The target is a MarR family transcriptional regulator.

Target sequence: MSGSSSGTGGDKTEAKTRAEAPKERTDAVERLTAAGRENSAATVMFHSAVAARQGLSATESKTLDLLERGGPLTAKELAARTELAPASVTGLVDRLEGKGFVRRVKHPTDKRRVLIEIRREKLADLAAVFEDWKREVDELCEEFTVAELETVIRFFQGATERQRRATARLAE

Starting minibinder sequence: PNIPVDYMGLMLRMIRPDAGEIIDDYFREMEGLAQSPEDLDFVESQHDLMKRLLREYRRRKAQ

Backbone model:
Amino acid sequence: MSGSSSGTGGDKTEAKTRAEAPKERTDAVERLTAAGRENSAATVMFHSAVAARQGLSATESKTLDLLERGGPLTAKELAARTELAPASVTGLVDRLEGKGFVRRVKHPTDKRRVLIEIRREKLADLAAVFEDWKREVDELCEEFTVAELETVIRFFQGATERQRRATARLAE
Amino acid sequence: PNIPVDYMGLMLRMIRPDAGEIIDDYFREMEGLAQSPEDLDFVESQHDLMKRLLREYRRRKAQ
């Protein structure tokens, strides 16, 4: 926080100080803008990493939901529930297994049968990353007063509104 | 995919009792941004992901 050295009296010293204040503001705006660009890039990179980690088709994602909610299933049961041909289910399961989302296990009472089971560990790892994110945001916000947080909120809201208007103009 | 998903913002709200409704409403709005069947596929898959993550989050908290 600067500004403690300016804004006194109306003599030549004050006028010289006032002329230097525009540079302080220009420098602060440049640092703010640079920080905003870096934050946008970091946000894009994180969201891209989440999307890439879950690079699944809608059918693959629905299959994981079935396994997560209903427990392990055979390929035949998956085919019935997804309404896919058996060859398509084999390919689907191979892709999910190769991506680390499922595993094949032997049926507990008939070892000739194979069940497809979700690997809960992979989902738990992602959930942990998001829990860590919540903690990081809380810790960061604790470094600021409420008044400072309100100032940051006001800036982001104004910037967002202006960006949305610019985006709308490009879509015309 | 052309649809940006706010994973960070959604995660911050998973602690809320109404997180399921928040996620559902969010992805309903994202469907409105879809311009292709591929966009809709992506939105649906990410909606499913966020719902699975919410269930996993709640399961871990219940431990």
């Amino acid at each position: 926080m600067s500004g403690s050295s300016s804004g006194t009296g109306g003599d030549k010293t004050e006028a010289k100080t006032r002329a230097e204040a525009p540079k302080e503001r220009t420098d602060a705006v440049e640092r703010l803008t640079a920080a905003g660009r870096e934050n946008s890039a970091a946000t894009v990179m994180f969201h891209s990493a989440v999307a890439a980690r879950q690079g699944l088709s809608a059918t693959e994602s629905k299959t994981l939901d079935l396994l997560e909610r209903g427990g392990p299933l055979t390929a035949k049961e998956l085919a019935a529930r997804t309404e896919l041909a058996p060859a398509s289910v084999t390919g689907l399961v191979d892709r999910l297994e190769g991506k680390g989302f499922v595993r094949r296990v032997k049926h507990p009472t008939d070892k000739r049968r194979v069940l497809i089971e979700i690997r809960r560990e992979k989902l738990a790892d992602l959930a942990a990353v998001f829990e860590d994110w919540k903690r990081e945001v809380d810790e960061l916000c604790e470094e600021f007063t409420v008044a400072e947080l309100e100032t940051v909120i006001r800036f982001f809201q104004g910037a967002t509104e202006r960006q949305r208007r610019a985006t709308a103009r490009l879509a015309e | 995919p052309n649809i940006p998903v706010d994973y960070m913002g959604l995660m911050l709200r998973m602690i809320r009792p109404d997180a399921g409704e928040i996620i559902d409403d969010y992805f309903r709005e994202m469907e409105g941004l879809a311009q292709s069947p591929e966009d809709l596929d992506f939105v649906e898959s990410q909606h499913d992901l966020m719902k699975r993550l919410l269930r996993e989050y709640r399961r871990r908290k219940a431990q």

The structures and binding effects described here, however plausible, are computed predictions and have not been measured.

## Mutant Y7L

Tyr7, in the binder's first helix, rests against His47 and Val50 of the target. With leucine in its place, the mutant ranks lower than the parent sequence, here the starting design. No reliable binding arrangement emerges, so there are no new contacts to inspect. Leucine may cover this patch less well than a broad aromatic ring does, and Tyr7 stays.

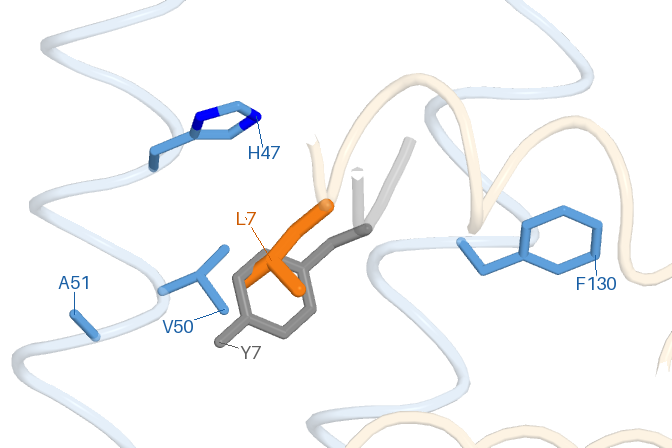
Y7L beside target His47, Val50, Ala51 and Phe130, with the old side chain in gray, the new one in orange and target residues in blue. Throughout, dashed lines are the polar contacts of just the one model drawn; the text goes by what most predictions agree on, which may be fewer bonds.

## Mutant M50D

Met50, in the binder's third helix, only grazes the target's Phe130. Substitution by aspartate is predicted to be severely damaging and is rejected. The complex cannot be modelled with confidence. So marginal a contact hardly explains the penalty; one possibility is that a charge here disturbs the binder's own hydrophobic packing.

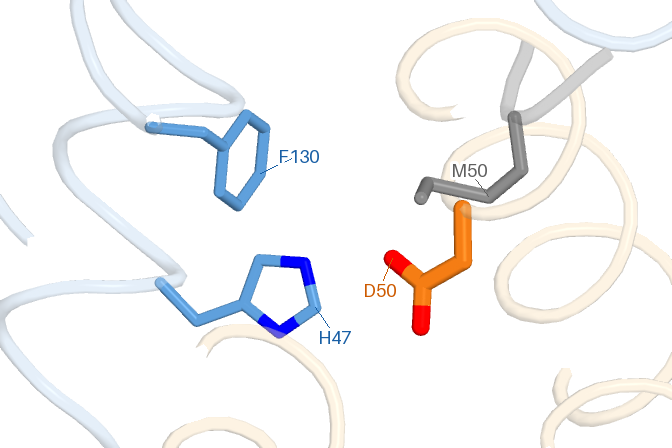
M50D, shown with His47 and Phe130 of the target.

## Mutant Y7S

Serine now replaces the binder's Tyr7, whose ring lies on target His47 and Val50. The mutant comes out far behind, with no dependable placement on the target, and is dropped. Serine keeps a hydroxyl group but almost none of the nonpolar surface, which suggests that the ring is the useful part of this tyrosine.

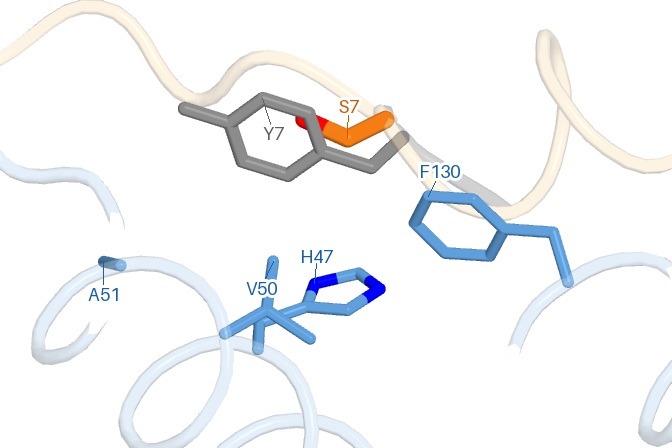
Y7S near the target's His47, Val50, Ala51 and Phe130.

## Mutant M11Y

Met11, a turn further along the binder's first helix, touches target Phe130. When it becomes tyrosine, predicted binding is much stronger. Tyr11 keeps the Phe130 contact, lies against target Glu131 and forms a hydrogen bond to it. Elsewhere, binder Asp41 gains a hydrogen bond to the backbone of target Ala58, while some packing contacts shift. A rigid aromatic ring probably fills the space beside Phe130 better than flexible methionine. M11Y enters the parent sequence.

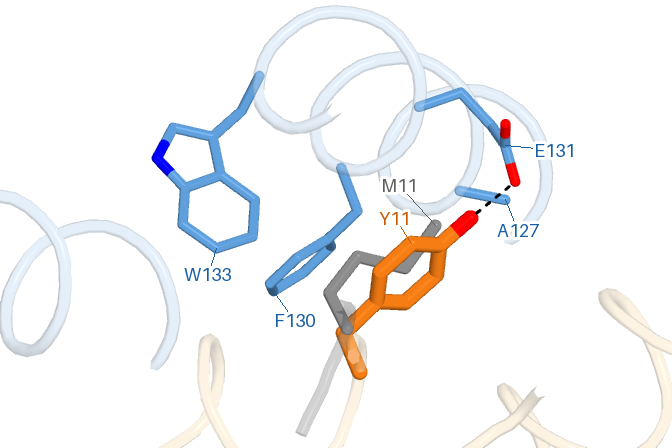
M11Y among target residues Ala127, Phe130, Glu131 and Trp133.

## Mutant P4S

Pro4 lies in the loop before the binder's first helix and makes no lasting contact with the target. Serine is predicted to be tolerated, leaving the ranking about the same. It finds no steady partner either, so the proline ring appears to matter little for recognition. The substitution is not carried forward.

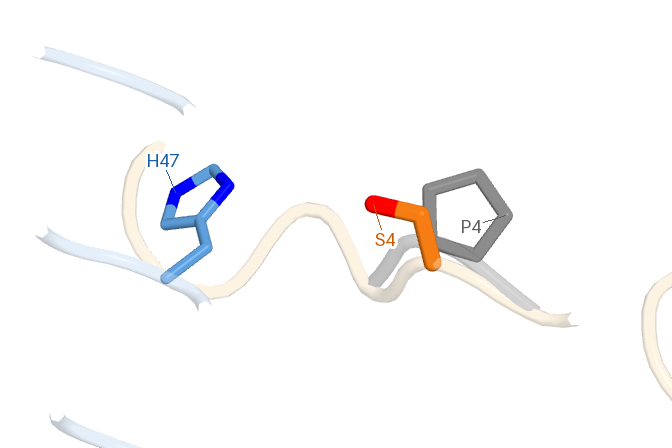
P4S, with the target's His47 drawn.

## Mutant L53E

Leu53, in the binder's third helix, nestles among target Leu123, Ala127 and Phe130. Glutamate at this position is expected to hurt greatly, and leucine is retained. The mutant yields no trustworthy model of the complex. The likely difficulty is that a carboxylate must shed water to enter this nonpolar patch and finds no compensating charge there.

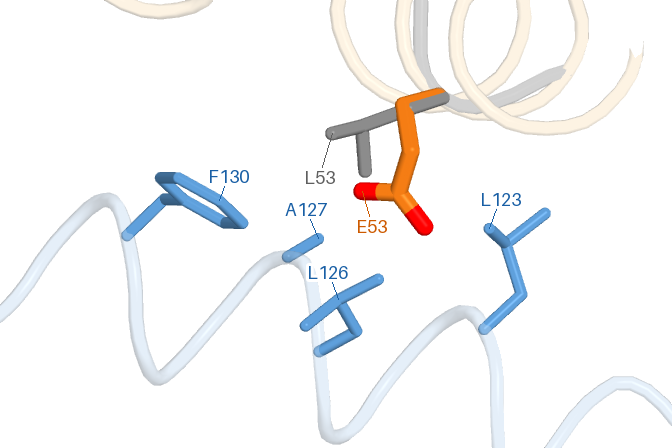
L53E laid onto the parent's pose, beside target Leu123, Leu126, Ala127 and Phe130.

## Mutant R55Y

Arg55, in the binder's third helix, forms salt bridges with target Asp65 and Glu68, and also lies against the similarly charged Arg69. The tyrosine mutant ranks lower and is set aside. Tyr55 has no persistent contact with the target. Losing the salt bridges apparently outweighs any relief from repulsion by Arg69.

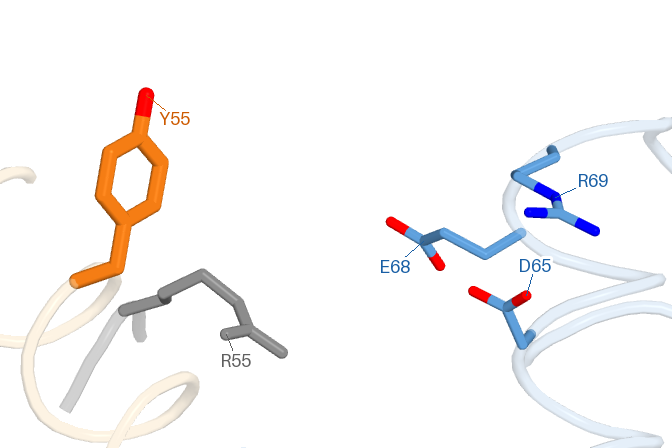
R55Y opposite the target's Asp65, Glu68 and Arg69.

## Mutant D41I

Early in the binder's third helix, Asp41 touches target Ala58 and hydrogen-bonds to its backbone. With isoleucine here, predicted binding is weaker, so aspartate stays. Ile41 does not engage the target steadily. Binder Glu44 also loses contact with Ala58, and binder Ser45 loses its hydrogen bond to the backbone of target Leu56. Asp41 may help position this end of the helix through a polar interaction that a hydrocarbon side chain cannot make.

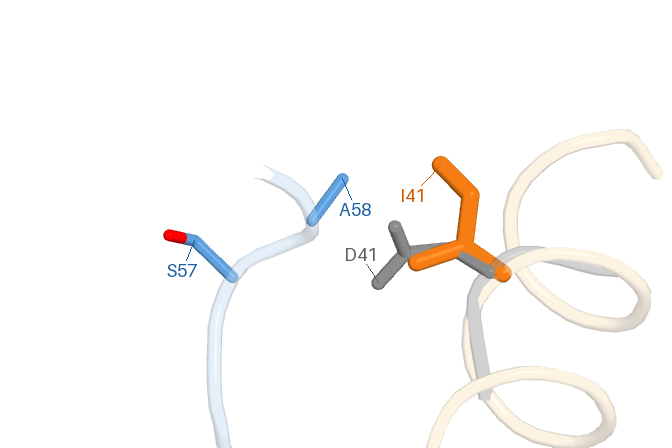
D41I next to Ser57 and Ala58 of the target.

## Mutant D48F

Asp48, midway along the binder's third helix, contacts target Ser61. Its replacement by phenylalanine is predicted to be advantageous. Phe48 spreads across target Ser61, Lys62 and Asp65. The benefit may come from broader packing, from removing a negative charge near Asp65, or from both.

Other binder residues adjust: Ser45 adds a hydrogen bond to target Ser61, and Tyr11 gains contact with target Trp133 while giving up its hydrogen bond to Glu131. That bond therefore seems dispensable. The parent sequence now carries M11Y+D48F.

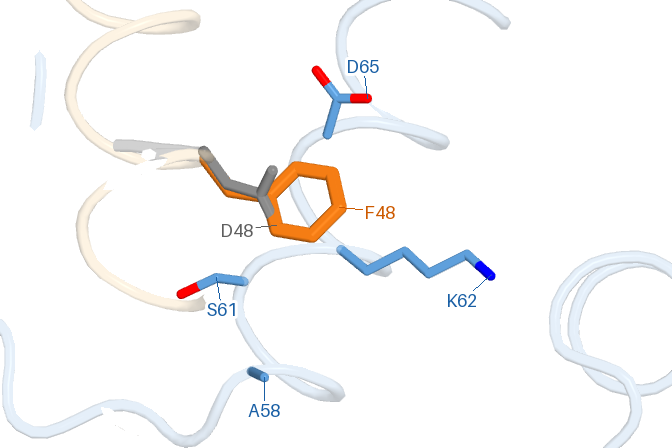
D48F with target residues Ala58, Ser61, Lys62 and Asp65.

## Mutant V5I

Val5, in the binder's opening loop, makes a backbone hydrogen bond to target His47. The isoleucine mutant ranks about level with the parent sequence and is not adopted. The same bond persists, as is reasonable for an interaction that does not use the substituted side chain.

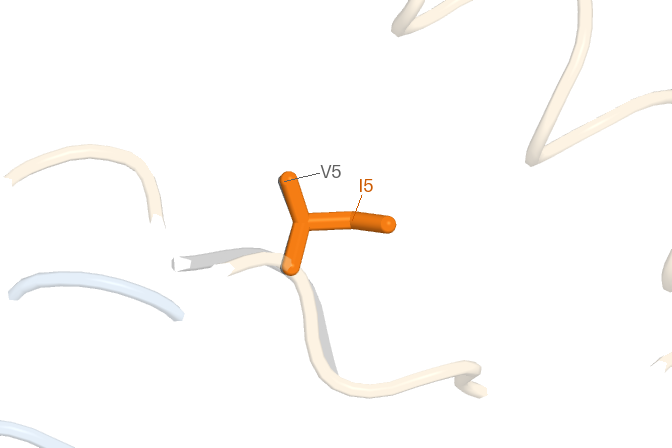
V5I, with no target residue near enough to be drawn.

## Mutant L49G

Leu49 extends from the binder's third helix to target Gln54 and Leu126. Reducing it to glycine is expected to hurt, and leucine is kept. Gly49 merely brushes target Gln54 and Ser61, while binder Arg52 trades its salt bridge with Glu68 and its contact with Leu123 for hydrogen bonds to Ser61. Glycine probably leaves a gap in the interface, and it may also loosen the helix.

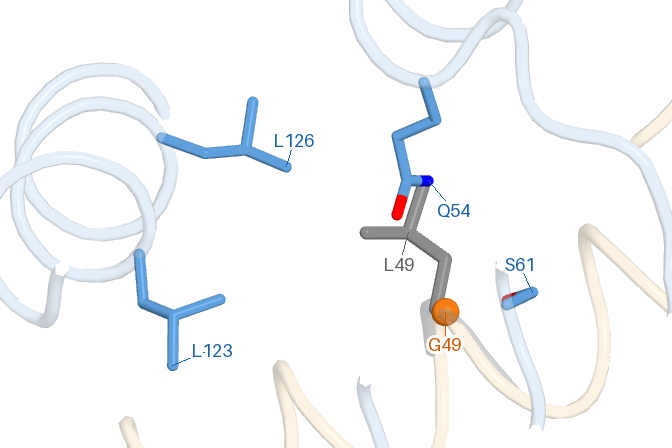
L49G amid the target's Gln54, Ser61, Leu123 and Leu126.

## Mutant F48I

The binder's Phe48, lying across target Ser61, Lys62 and Asp65, is changed to isoleucine. Predicted binding is essentially unchanged. Ile48 reaches the same residues, which suggests that the position rewards a bulky nonpolar side chain without requiring an aromatic one. The parent sequence keeps phenylalanine.

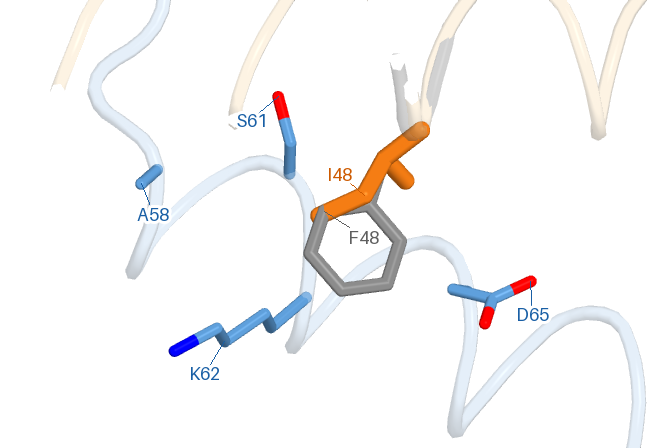
F48I beside target Ala58, Ser61, Lys62 and Asp65.

## Mutant R52D

Arg52, in the binder's third helix, runs along target Leu64, Asp65, Glu68 and Leu123 and forms a salt bridge with Glu68. The aspartate mutant comes out behind and is discarded. Asp52 still touches Asp65 and Glu68, but now sets a negative charge against theirs and reaches neither leucine. Repulsion and lost packing probably both contribute, since arginine supplies a long hydrocarbon stem as well as a positive tip.

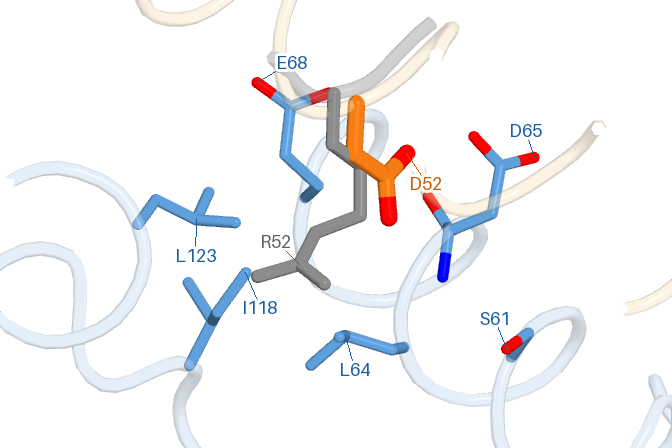
R52D and its target surroundings, including Leu64, Asp65, Glu68 and Leu123.

## Mutant R55H

Histidine replaces binder Arg55, the salt-bridge partner of target Asp65 and Glu68. This mutant ranks far lower, and arginine remains. His55 holds no steady contact, and more distant packing changes too, with binder Tyr7 leaving target Phe130 and binder Phe42 leaving target Ala51. Shorter than arginine and mostly uncharged at neutral pH, histidine seems poorly equipped to span the acidic pair.

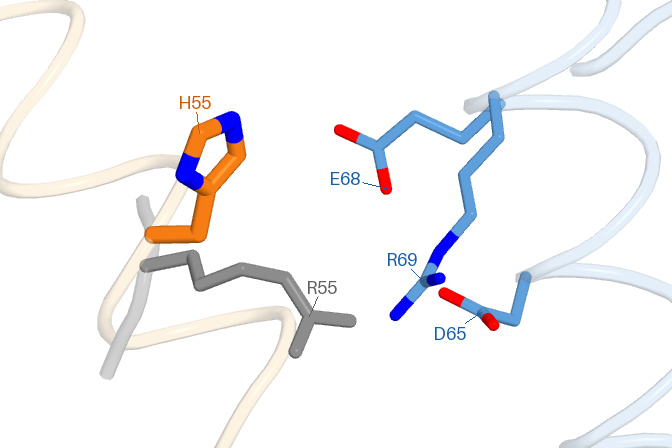
R55H, shown with target Asp65, Glu68 and Arg69.

## Mutant R55K

Lysine places a different positive group at binder position 55, where arginine pairs with target Asp65 and Glu68. Predicted binding is much weaker, and the substitution is rejected. Lys55 keeps the salt bridge to Glu68 but not the one to Asp65, and binder Tyr7 and Phe42 again lose contacts.

Tyrosine, histidine and lysine all forfeit Asp65, so arginine's broad guanidinium group may be needed to engage both acids at once. The local contacts do not explain why lysine costs more than tyrosine, although tyrosine is judged against an earlier parent.

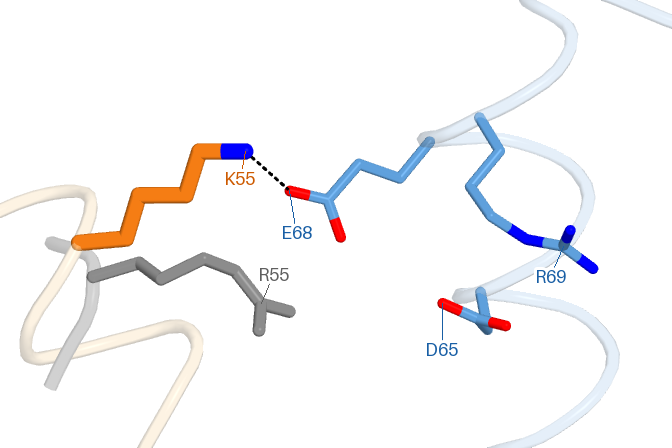
R55K facing Asp65, Glu68 and Arg69 of the target.

## Mutant Y7L on the M11Y+D48F parent

In the present parent sequence, binder Tyr7 touches target Phe130 as well as His47 and Val50. Leucine is again predicted to be damaging and is not retained. This time the complex can be modelled: Leu7 meets the same residues and makes a backbone hydrogen bond to His47. However, binder Tyr11 exchanges its contact with target Trp133 for a hydrogen bond to Glu131, and binder Arg60 loses its salt bridge to Glu131. A smaller side chain can apparently reach the same neighbours without fitting them as well.

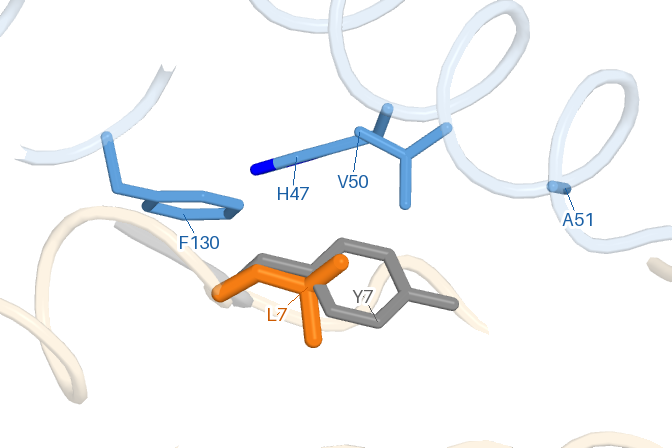
Y7L in the M11Y+D48F background, near target His47, Val50, Ala51 and Phe130.

## Mutant E56D

Glu56, late in the binder's third helix, forms a salt bridge with target Arg120 and leans on Leu123. Aspartate, one methylene group shorter, ranks lower, so glutamate stays. Asp56 still touches Leu123 but no longer pairs with Arg120, presumably for lack of reach. New salt bridges from binder Arg59 to target Glu68 and from binder Lys61 to target Glu131 do not appear to compensate.

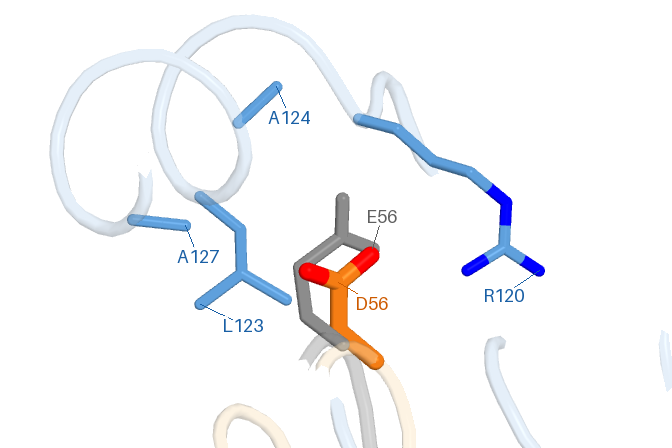
E56D alongside the target's Arg120, Leu123, Ala124 and Ala127.

## Mutant L12R

Leu12, in the binder's first helix, sits against target Trp133 and Lys134. Arginine here is expected to hurt and is not adopted. Arg12 finds a salt bridge with target Asp138, but leaves Trp133 and brings its charge close to Lys134. Binder Met8 also loses its contacts with target Phe46 and His47. The new ion pair seems a poor exchange for the nonpolar packing that seats this helix.

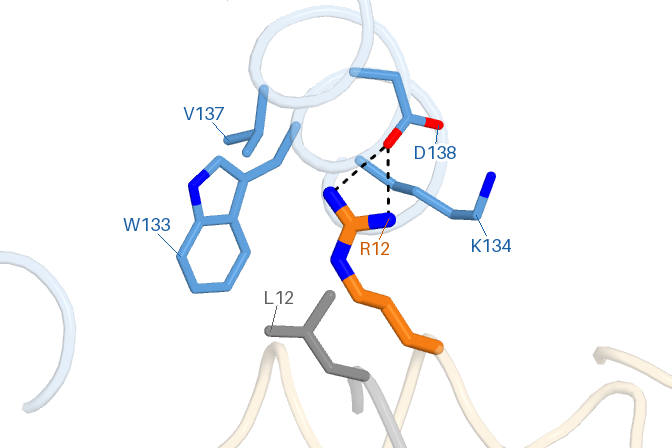
L12R with target Trp133, Lys134, Val137 and Asp138.

## Mutant Y11T

The binder's Tyr11, which lies against target Phe130 and Trp133, becomes threonine. The mutant comes out behind, and tyrosine is kept. Thr11 touches only Phe130, as the original methionine does. Together, these comparisons suggest that a large ring suits the position because it covers more of the target surface around Phe130.

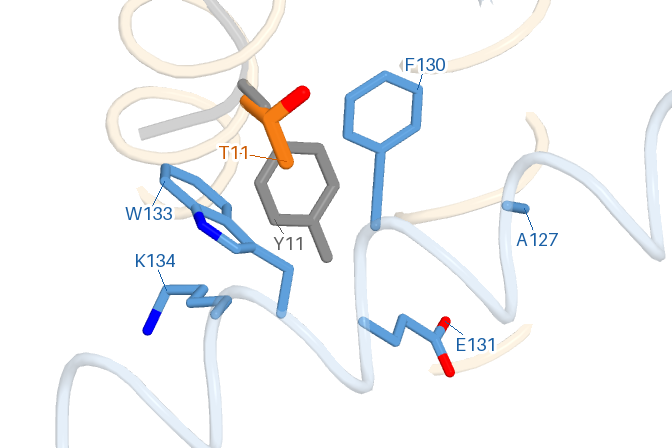
Y11T among target residues including Phe130, Glu131, Trp133 and Lys134.

## The resulting design

The best design is M11Y+D48F, which ranks far higher than the starting sequence and has a confidently predicted interface.

Final sequence: PNIPVDYMGLYLRMIRPDAGEIIDDYFREMEGLAQSPEDLDFVESQHFLMKRLLREYRRRKAQ

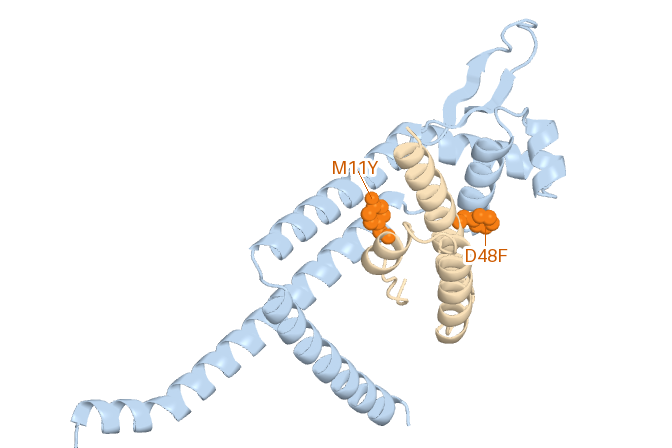
The whole final complex, with the target in pale blue, the binder in pale orange and the substituted side chains Tyr11 and Phe48 as orange spheres.

## What the target asks of a binder

On the binder's first helix, the predictions favor large, mostly nonpolar side chains facing the target's Phe46, His47, Val50, Phe130 and Trp133. Tyrosine is the best of the residues tried at positions 7 and 11, with Met8 and Leu12 completing the modelled contact surface. Smaller residues at 7 or 11, and arginine at 12, are expected to hurt.

Along the binder's third helix, the favored chemistry follows the target surface. Asp41 and Ser45 supply hydrogen bonds to the target backbone from Leu56 to Ala58. Position 48 takes a bulky nonpolar residue, with phenylalanine and isoleucine about equal, while Leu49 and Leu53 cover the patch around target Leu123, Leu126 and Phe130. Arginines at 52 and 55 meet the target's acidic Asp65 and Glu68, and glutamate at 56 reaches target Arg120.

The predictions argue against acidic residues at binder positions 48, 50, 52 and 53, glycine at 49 and isoleucine at 41. The substitutions tried at loop positions 4 and 5 make little difference. At the salt bridges, even the charge-preserving R55K and E56D weaken predicted binding, so the favored side chains match their partners in length and shape as well as in charge.